# Side-chain replacements in a nanobody against an Sm domain protein

## The starting interface

The starting design was a 119-residue nanobody (VHH) directed at an Sm domain-containing protein from the TACK group of archaea. All structures and outcomes described here are model predictions, and none was measured experimentally.

Target sequence: MPSEPLKLLFRSVNKTIIVKLKDGSEYMGRLIKCDPTMNLTMTDTQELNNNGDIKTKFGKVLIRGNNILYIKTDL

Starting nanobody: QVQLVESGGGLVQAGGSLRLSCAASGSISNNNVMGWYRQAPGKQRELVAAISNGGETDYADSVKGRFTISRDNAKNTVYLQMNSLKPGDTAVYYCNLFDFIKGTLFIYWGQGTQVTVSS

Computed backbone of the complex, before any changes:
Amino acid sequence: MPSEPLKLLFRSVNKTIIVKLKDGSEYMGRLIKCDPTMNLTMTDTQELNNNGDIKTKFGKVLIRGNNILYIKTDL
Amino acid sequence: QVQLVESGGGLVQAGGSLRLSCAASGSISNNNVMGWYRQAPGKQRELVAAISNGGETDYADSVKGRFTISRDNAKNTVYLQMNSLKPGDTAVYYCNLFDFIKGTLFIYWGQGTQVTVSS
């Protein structure tokens, strides 16, 4: 993989990712697009509970980069 | 968890210089990028400069030749030397760390430090 993490994220477009937010919430969905400030548009997005089970289904979601704690790209 | 501690912002006259510092507390991997973003009132946050753990740099066109990013890997500290400052450089500057560990991209932001360039 390239040494630059942004390139890794851009290569995850059209793949399923998991995103953890600073408030403790966690979302699983397919990445549609991202930008250099880590704003994400995701589809088929589901909120996960602490056990990893589906809590809520949202469909298409915009996540602002400043709320993101981490992104899992290799599920 | 990693915390980012910024310093070096302030008020400076046009043509002047400032040096920003940002130290990361805790352990980070060898596959990381540290950098600086800025946000002026009414504008979106934009990349200013970034530097990888291996020293590869990237700069916004608006700051090339005036700003220099560097890092001290022993201290996990990134620096932004800002020369020939212009009023248009006025913004809140945020330190940023992207840390890639075992398939997970961890993202950290500092609190931001104000840089104000007066004419």

Residues are numbered sequentially along each chain, without an antibody numbering scheme.

The nanobody's CDR3 loop lay along a target strand, with Ile107, Leu105 and Gly103 forming backbone hydrogen bonds to target Leu69, Ile71 and Thr73, respectively. Binder Val33, Phe98 and Phe100 rested against the target's N-terminal helix, while framework Tyr37 met target Pro36 and Thr37. Each round was built on, and compared with, the best design so far, called the working design.

## CDR1 and the CDR3 strand

Round 1 made the replacement N32A in CDR1, where Asn32 had no consistent contact with the target. Predicted binding was weaker, and the variant could not be placed reliably. Contacts did not explain this, although the asparagine may have supported the shape of its own loop.

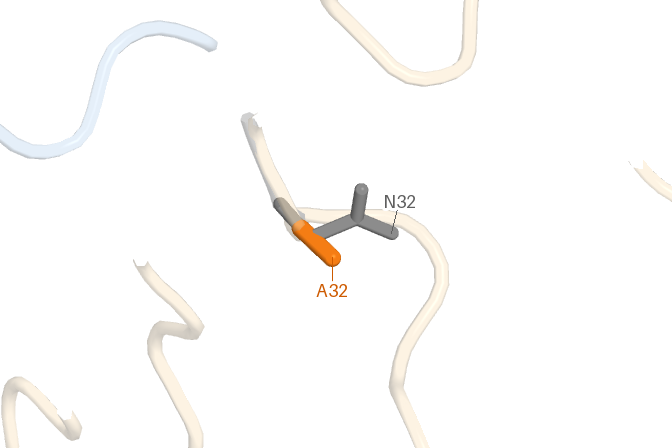
N32A laid onto the earlier design's pose, with no target residue near enough to draw; close-ups show the old side chain in gray, the new one in orange and target residues in blue. The close-ups each come from a single predicted structure, whose polar contacts are dashed; a bond that most other predictions lack is treated as absent in the text.

Round 2 tested I107W. Ile107 lay against target Met38 and Ile68 while its backbone paired with Leu69. The replacement was predicted to impair binding and left the binding mode uncertain. The broad indole ring may have been too large for the space beside the paired strands.

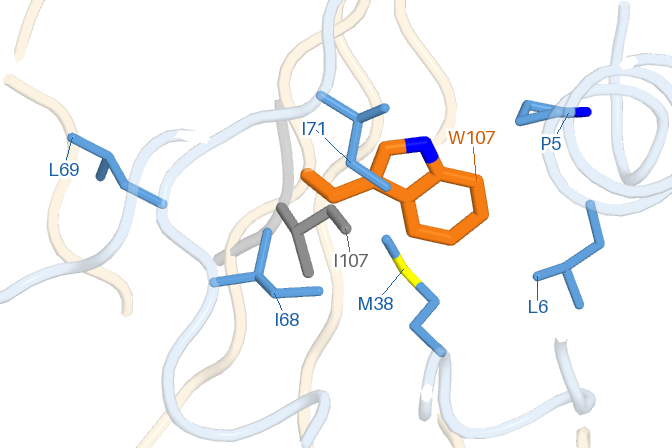
I107W with target Pro5, Leu6, Met38, Ile68, Leu69 and Ile71.

In round 3, G103L added a side chain to a CDR3 residue whose backbone was hydrogen-bonded to target Thr73. Predicted binding was reduced, with no dependable model of the complex. A hydrophobic group may have been poorly suited to this polar end of the site.

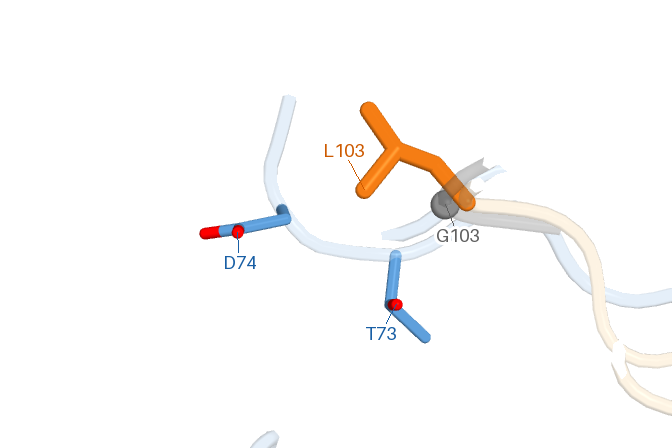
G103L beside target Thr73 and Asp74.

Round 4 combined G103A and I107Y, altering both the glycine bonded to target Thr73 and the isoleucine against target Met38 and Ile68. The pair weakened predicted binding and yielded no trustworthy arrangement. This round alone could not assign the loss to either replacement.

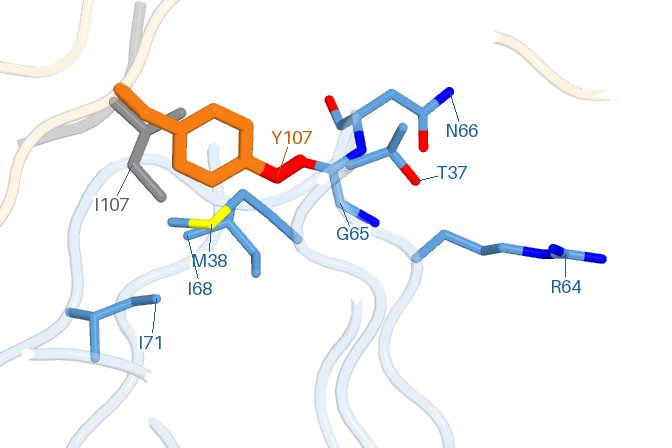
I107Y in the round 4 variant, with target residues including Thr37, Met38, Ile68 and Ile71.

F106I, in round 5, replaced the CDR3 ring that rested on target Tyr70. Predicted binding was weaker, and the nanobody's position became uncertain. A flat phenyl ring probably covered the tyrosine better than a short, branched side chain could.

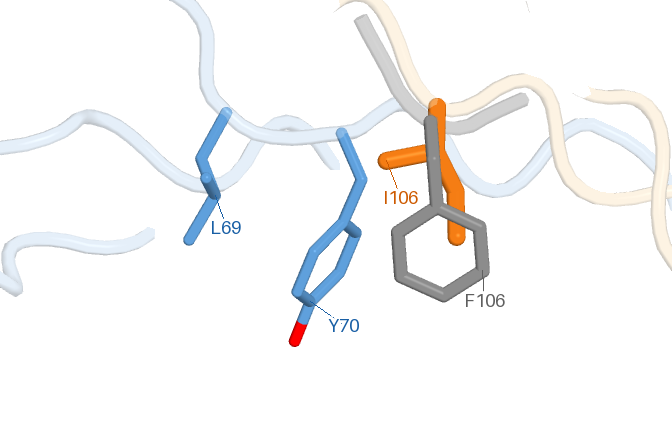
F106I laid onto the earlier design's pose, with target Leu69 and Tyr70.

Round 6 applied I107Y alone to the residue contacting target Met38 and Ile68. Predicted binding was again reduced, without a reliable placement. The tyrosine was therefore enough to cause a loss like that of round 4, and, like tryptophan, may have fitted poorly in a space suited to a compact aliphatic group.

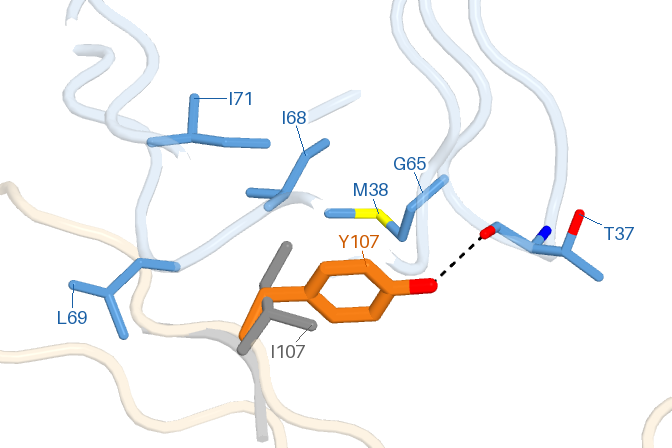
I107Y with target residues including Met38, Ile68, Leu69 and Ile71.

Round 7 introduced I107K, placing a flexible, charged side chain where isoleucine had met target Met38 and Ile68. This was predicted to impair binding, and the complex remained ill-defined. Burying a charge among nonpolar residues would be costly, which suggested that the position was sensitive to polarity as well as shape. The starting sequence was still the working design.

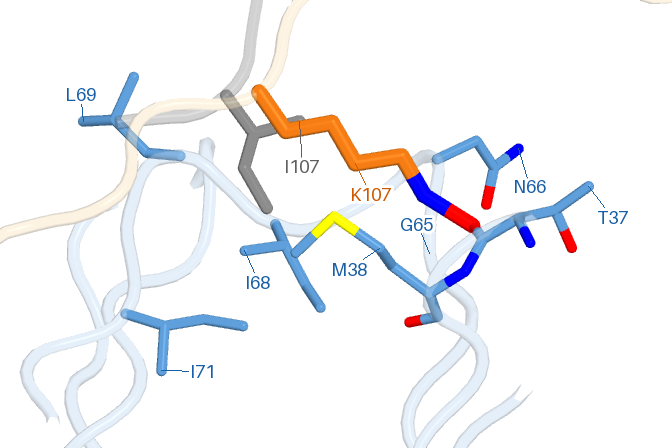
I107K with target residues including Met38, Gly65, Asn66 and Ile68.

## CDR1, CDR2 and the target's N terminus

Round 8 paired N31F in CDR1 with D58E in CDR2. Neither original residue touched the target consistently. Predicted binding was stronger, and the double variant became the working design. Phe31 lay against target Glu4, Pro5 and Leu8, and Glu58 reached target Pro2. Binder Leu105 also gained contact with target Leu9, while Phe98 lost its contact with target Pro5. Wider coverage of the N-terminal region plausibly accounted for the gain, but the shares of the two replacements were not separated.

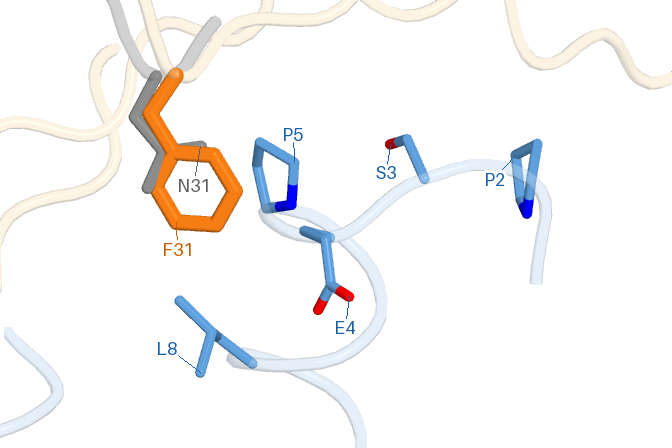
N31F with target Pro2, Ser3, Glu4, Pro5 and Leu8.

## CDR3 along the helix and C-terminal loop

In round 9, L105W enlarged a residue that touched target Leu9 and paired through its backbone with target Ile71. Predicted binding was reduced. Trp105 kept both interactions and reached target Pro5, but binder Phe100 lost its own contact with that proline. The larger ring may have crowded its neighbor, so that it merely traded one contact for another.

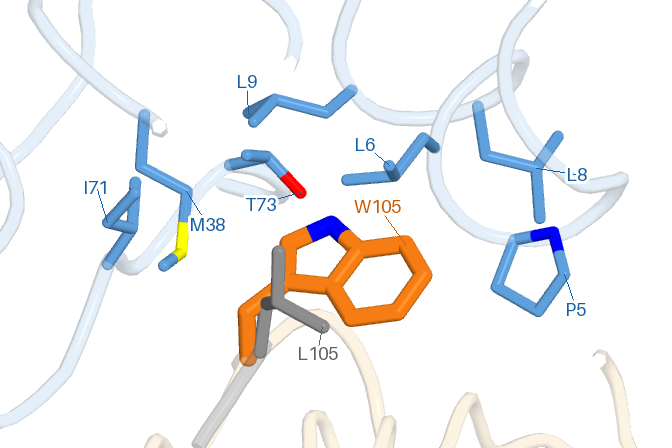
L105W with target residues including Pro5, Leu8, Leu9 and Ile71.

Round 10 examined F98M at a CDR3 position contacting target Leu6 and Met38. Predicted binding was essentially unchanged, and Phe98 was kept. Methionine touched the same residues, framework Trp109 gained contact with target Met38, and Phe100 lost contact with target Pro5. This patch apparently accepted a nonpolar side chain without an aromatic ring.

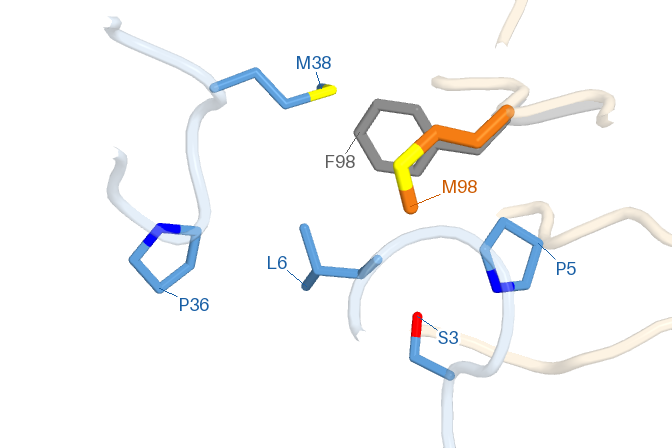
F98M with target residues including Pro5, Leu6, Pro36 and Met38.

Round 11 repeated G103L, now in the design carrying Phe31 and Glu58, where the glycine still bonded to target Thr73. Once more, predicted binding was weaker. This time the complex was defined: Leu103 preserved the backbone hydrogen bonding and lay against target Asp74. A nonpolar group beside a carboxylate may have hindered its hydration while offering little in return.

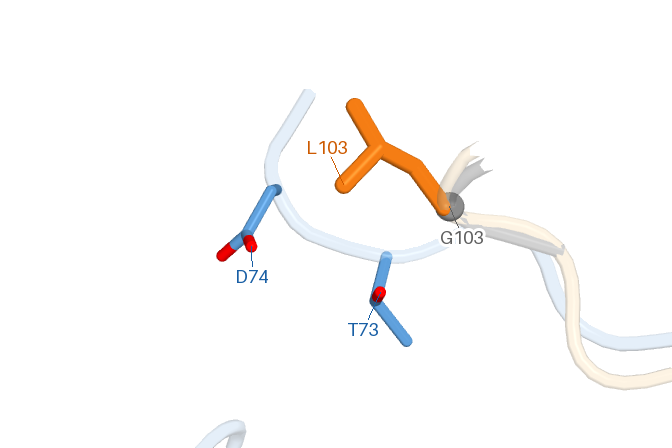
G103L in the round 11 variant, with target Thr73 and Asp74.

L105A, in round 12, shortened the leucine that touched target Leu9 and whose backbone bonded to target Ile71. Predicted binding was much weaker, and no credible docking emerged. Alanine can form the same backbone bonds, so the loss probably reflected the missing hydrophobic bulk. Together with the tryptophan result, this pointed to a preference for intermediate size.

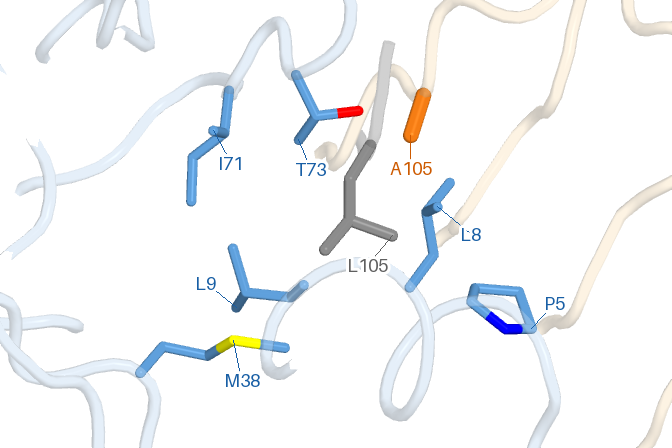
L105A with target residues including Leu8, Leu9, Met38 and Ile71.

Round 13 tested F100Y, adding a hydroxyl to the CDR3 ring that rested on target Pro5 and Leu8. The replacement was predicted to improve binding and entered the working design. Tyr100 retained those contacts and formed a hydrogen bond to target Asp74. It appeared to suit a boundary in the site, with its ring on the nonpolar helix surface and its hydroxyl at the polar C-terminal loop.

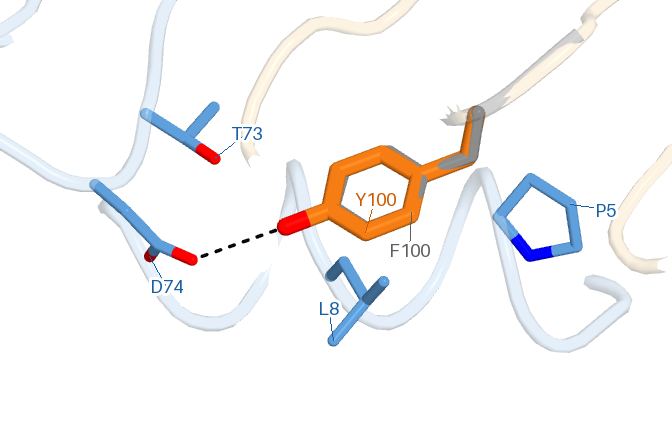
F100Y with target Pro5, Leu8, Thr73 and Asp74.

In round 14, G103N placed a polar side chain on the residue bonded to target Thr73. Predicted binding stayed about the same, so the glycine remained. Asn103 kept the existing bonding and added a hydrogen bond to the Thr73 backbone, which may only have replaced one with water. Since asparagine is close to leucine in size, the earlier losses here seemed more likely to reflect hydrophobicity than lack of room.

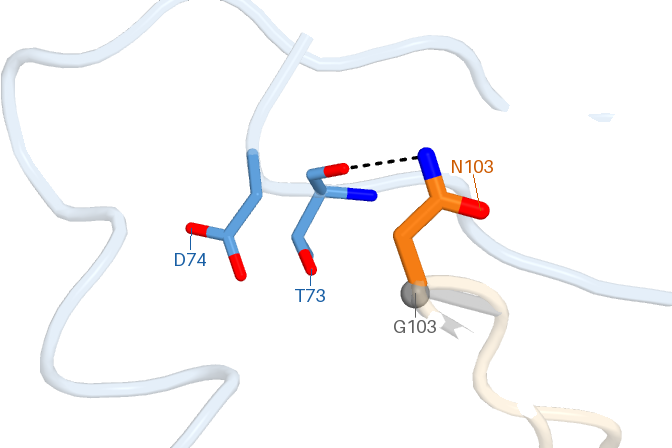
G103N beside target Thr73 and Asp74.

## Side chains facing the helix

Round 15 combined F98L and L105R. Phe98 had contacted target Leu6 and Met38, while Leu105 had touched target Leu9 and paired with Ile71. Predicted binding was sharply reduced, and the nanobody could not be positioned with any certainty. A charged arginine in hydrophobic surroundings was a plausible cause, although this round could not distinguish the two replacements.

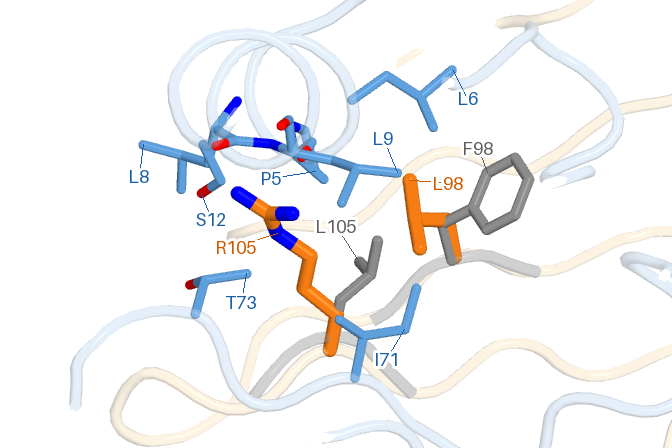
L105R and F98L laid onto the earlier design's pose, with target residues including Pro5, Leu6, Leu9 and Ile71.

Round 16 applied F98L alone, again removing the ring that contacted target Leu6 and Met38. Predicted binding was improved, and the replacement was carried forward, implicating L105R in the preceding loss. Leu98 held the same contacts, while binder Leu105 gained contact with target Pro5 and Trp109 with target Met38. Methionine at position 98 had also brought in Trp109 without benefit, so that contact was not a sufficient explanation. The compact, branched leucine may have let the surrounding side chains settle more closely.

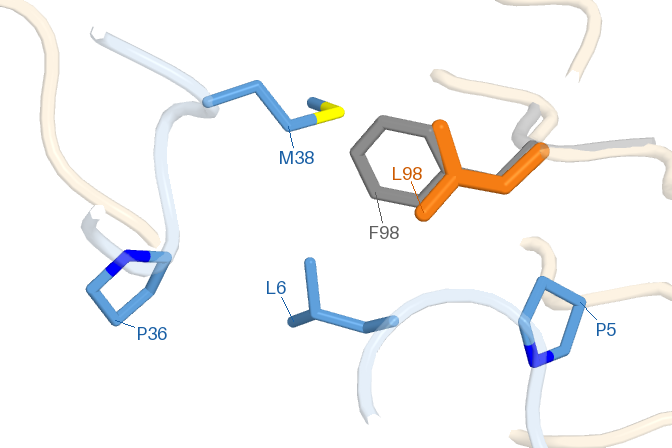
F98L with target Pro5, Leu6, Pro36 and Met38.

Round 17 made the replacement V33A in CDR1, where valine touched target Glu4 and Pro5. Predicted binding was stronger, and the variant became the working design. Ala33 retained only the Pro5 contact. Binder Phe31 made additional contact with target Pro5 and Leu8, whereas Tyr100 and Leu105 no longer touched Pro5. The smaller side chain may have allowed the helix to sit closer to Phe31.

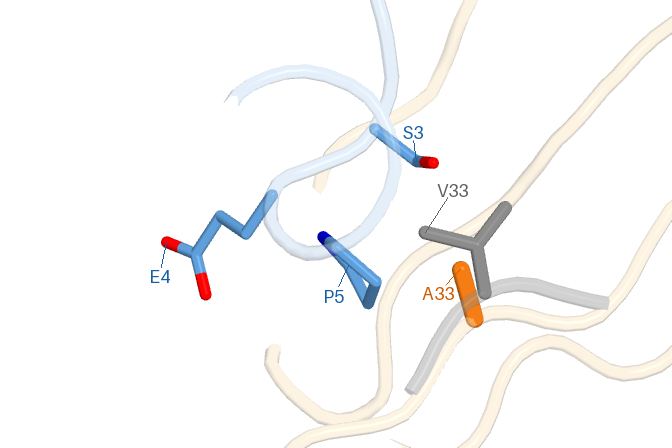
V33A with target Ser3, Glu4 and Pro5.

## The assembled interface

The design from round 17 was the best overall, carrying N31F, V33A, D58E, F98L and F100Y. Its predicted binding was much stronger than that of the starting nanobody, and its interface was modelled with confidence.

Final nanobody: QVQLVESGGGLVQAGGSLRLSCAASGSISNFNAMGWYRQAPGKQRELVAAISNGGETEYADSVKGRFTISRDNAKNTVYLQMNSLKPGDTAVYYCNLLDYIKGTLFIYWGQGTQVTVSS

The CDR3 strand pairing persisted. In this model Tyr100 hydrogen-bonded to target Thr73 instead of Asp74, so its exact polar partner was uncertain. Binder Glu58 contacted target Met1 and Pro2, and framework Leu47 touched target Pro36. Binder Glu56 lay near the like-charged target Glu4, a possible repulsion that no round examined.

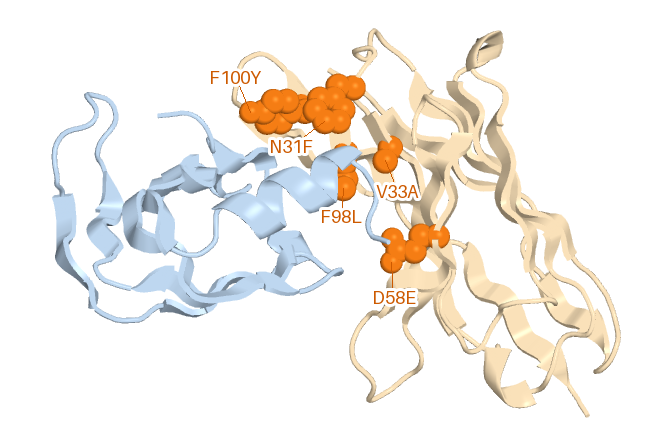
The final complex, with the target in pale blue, the binder in pale orange and side chains that differ from the start as orange spheres.

## What the target wants from a binder

The predictions favored a CDR3 backbone paired with the target from Leu69 to Thr73, supported by well-fitted nonpolar side chains. On the binder, these were isoleucine at 107 against target Met38 and Ile68, phenylalanine at 106 over target Tyr70, and leucine at 105 against target Leu9.

At the target's helix, they favored leucine at binder position 98, a small alanine at 33, and tyrosine at 100, whose hydroxyl could reach the C-terminal loop. Phenylalanine at 31 and glutamate at 58 extended coverage of the N-terminal region, although they were only tested together.

The predictions argued against large aromatic or positively charged side chains at 105 and 107, alanine at 105, and isoleucine at 106. Position 103 accepted glycine or asparagine but not leucine, and Asn32 was better retained despite having no consistent target contact. Added contacts did not by themselves improve predicted binding, and matching each side chain's size and polarity to its surroundings appeared to matter more.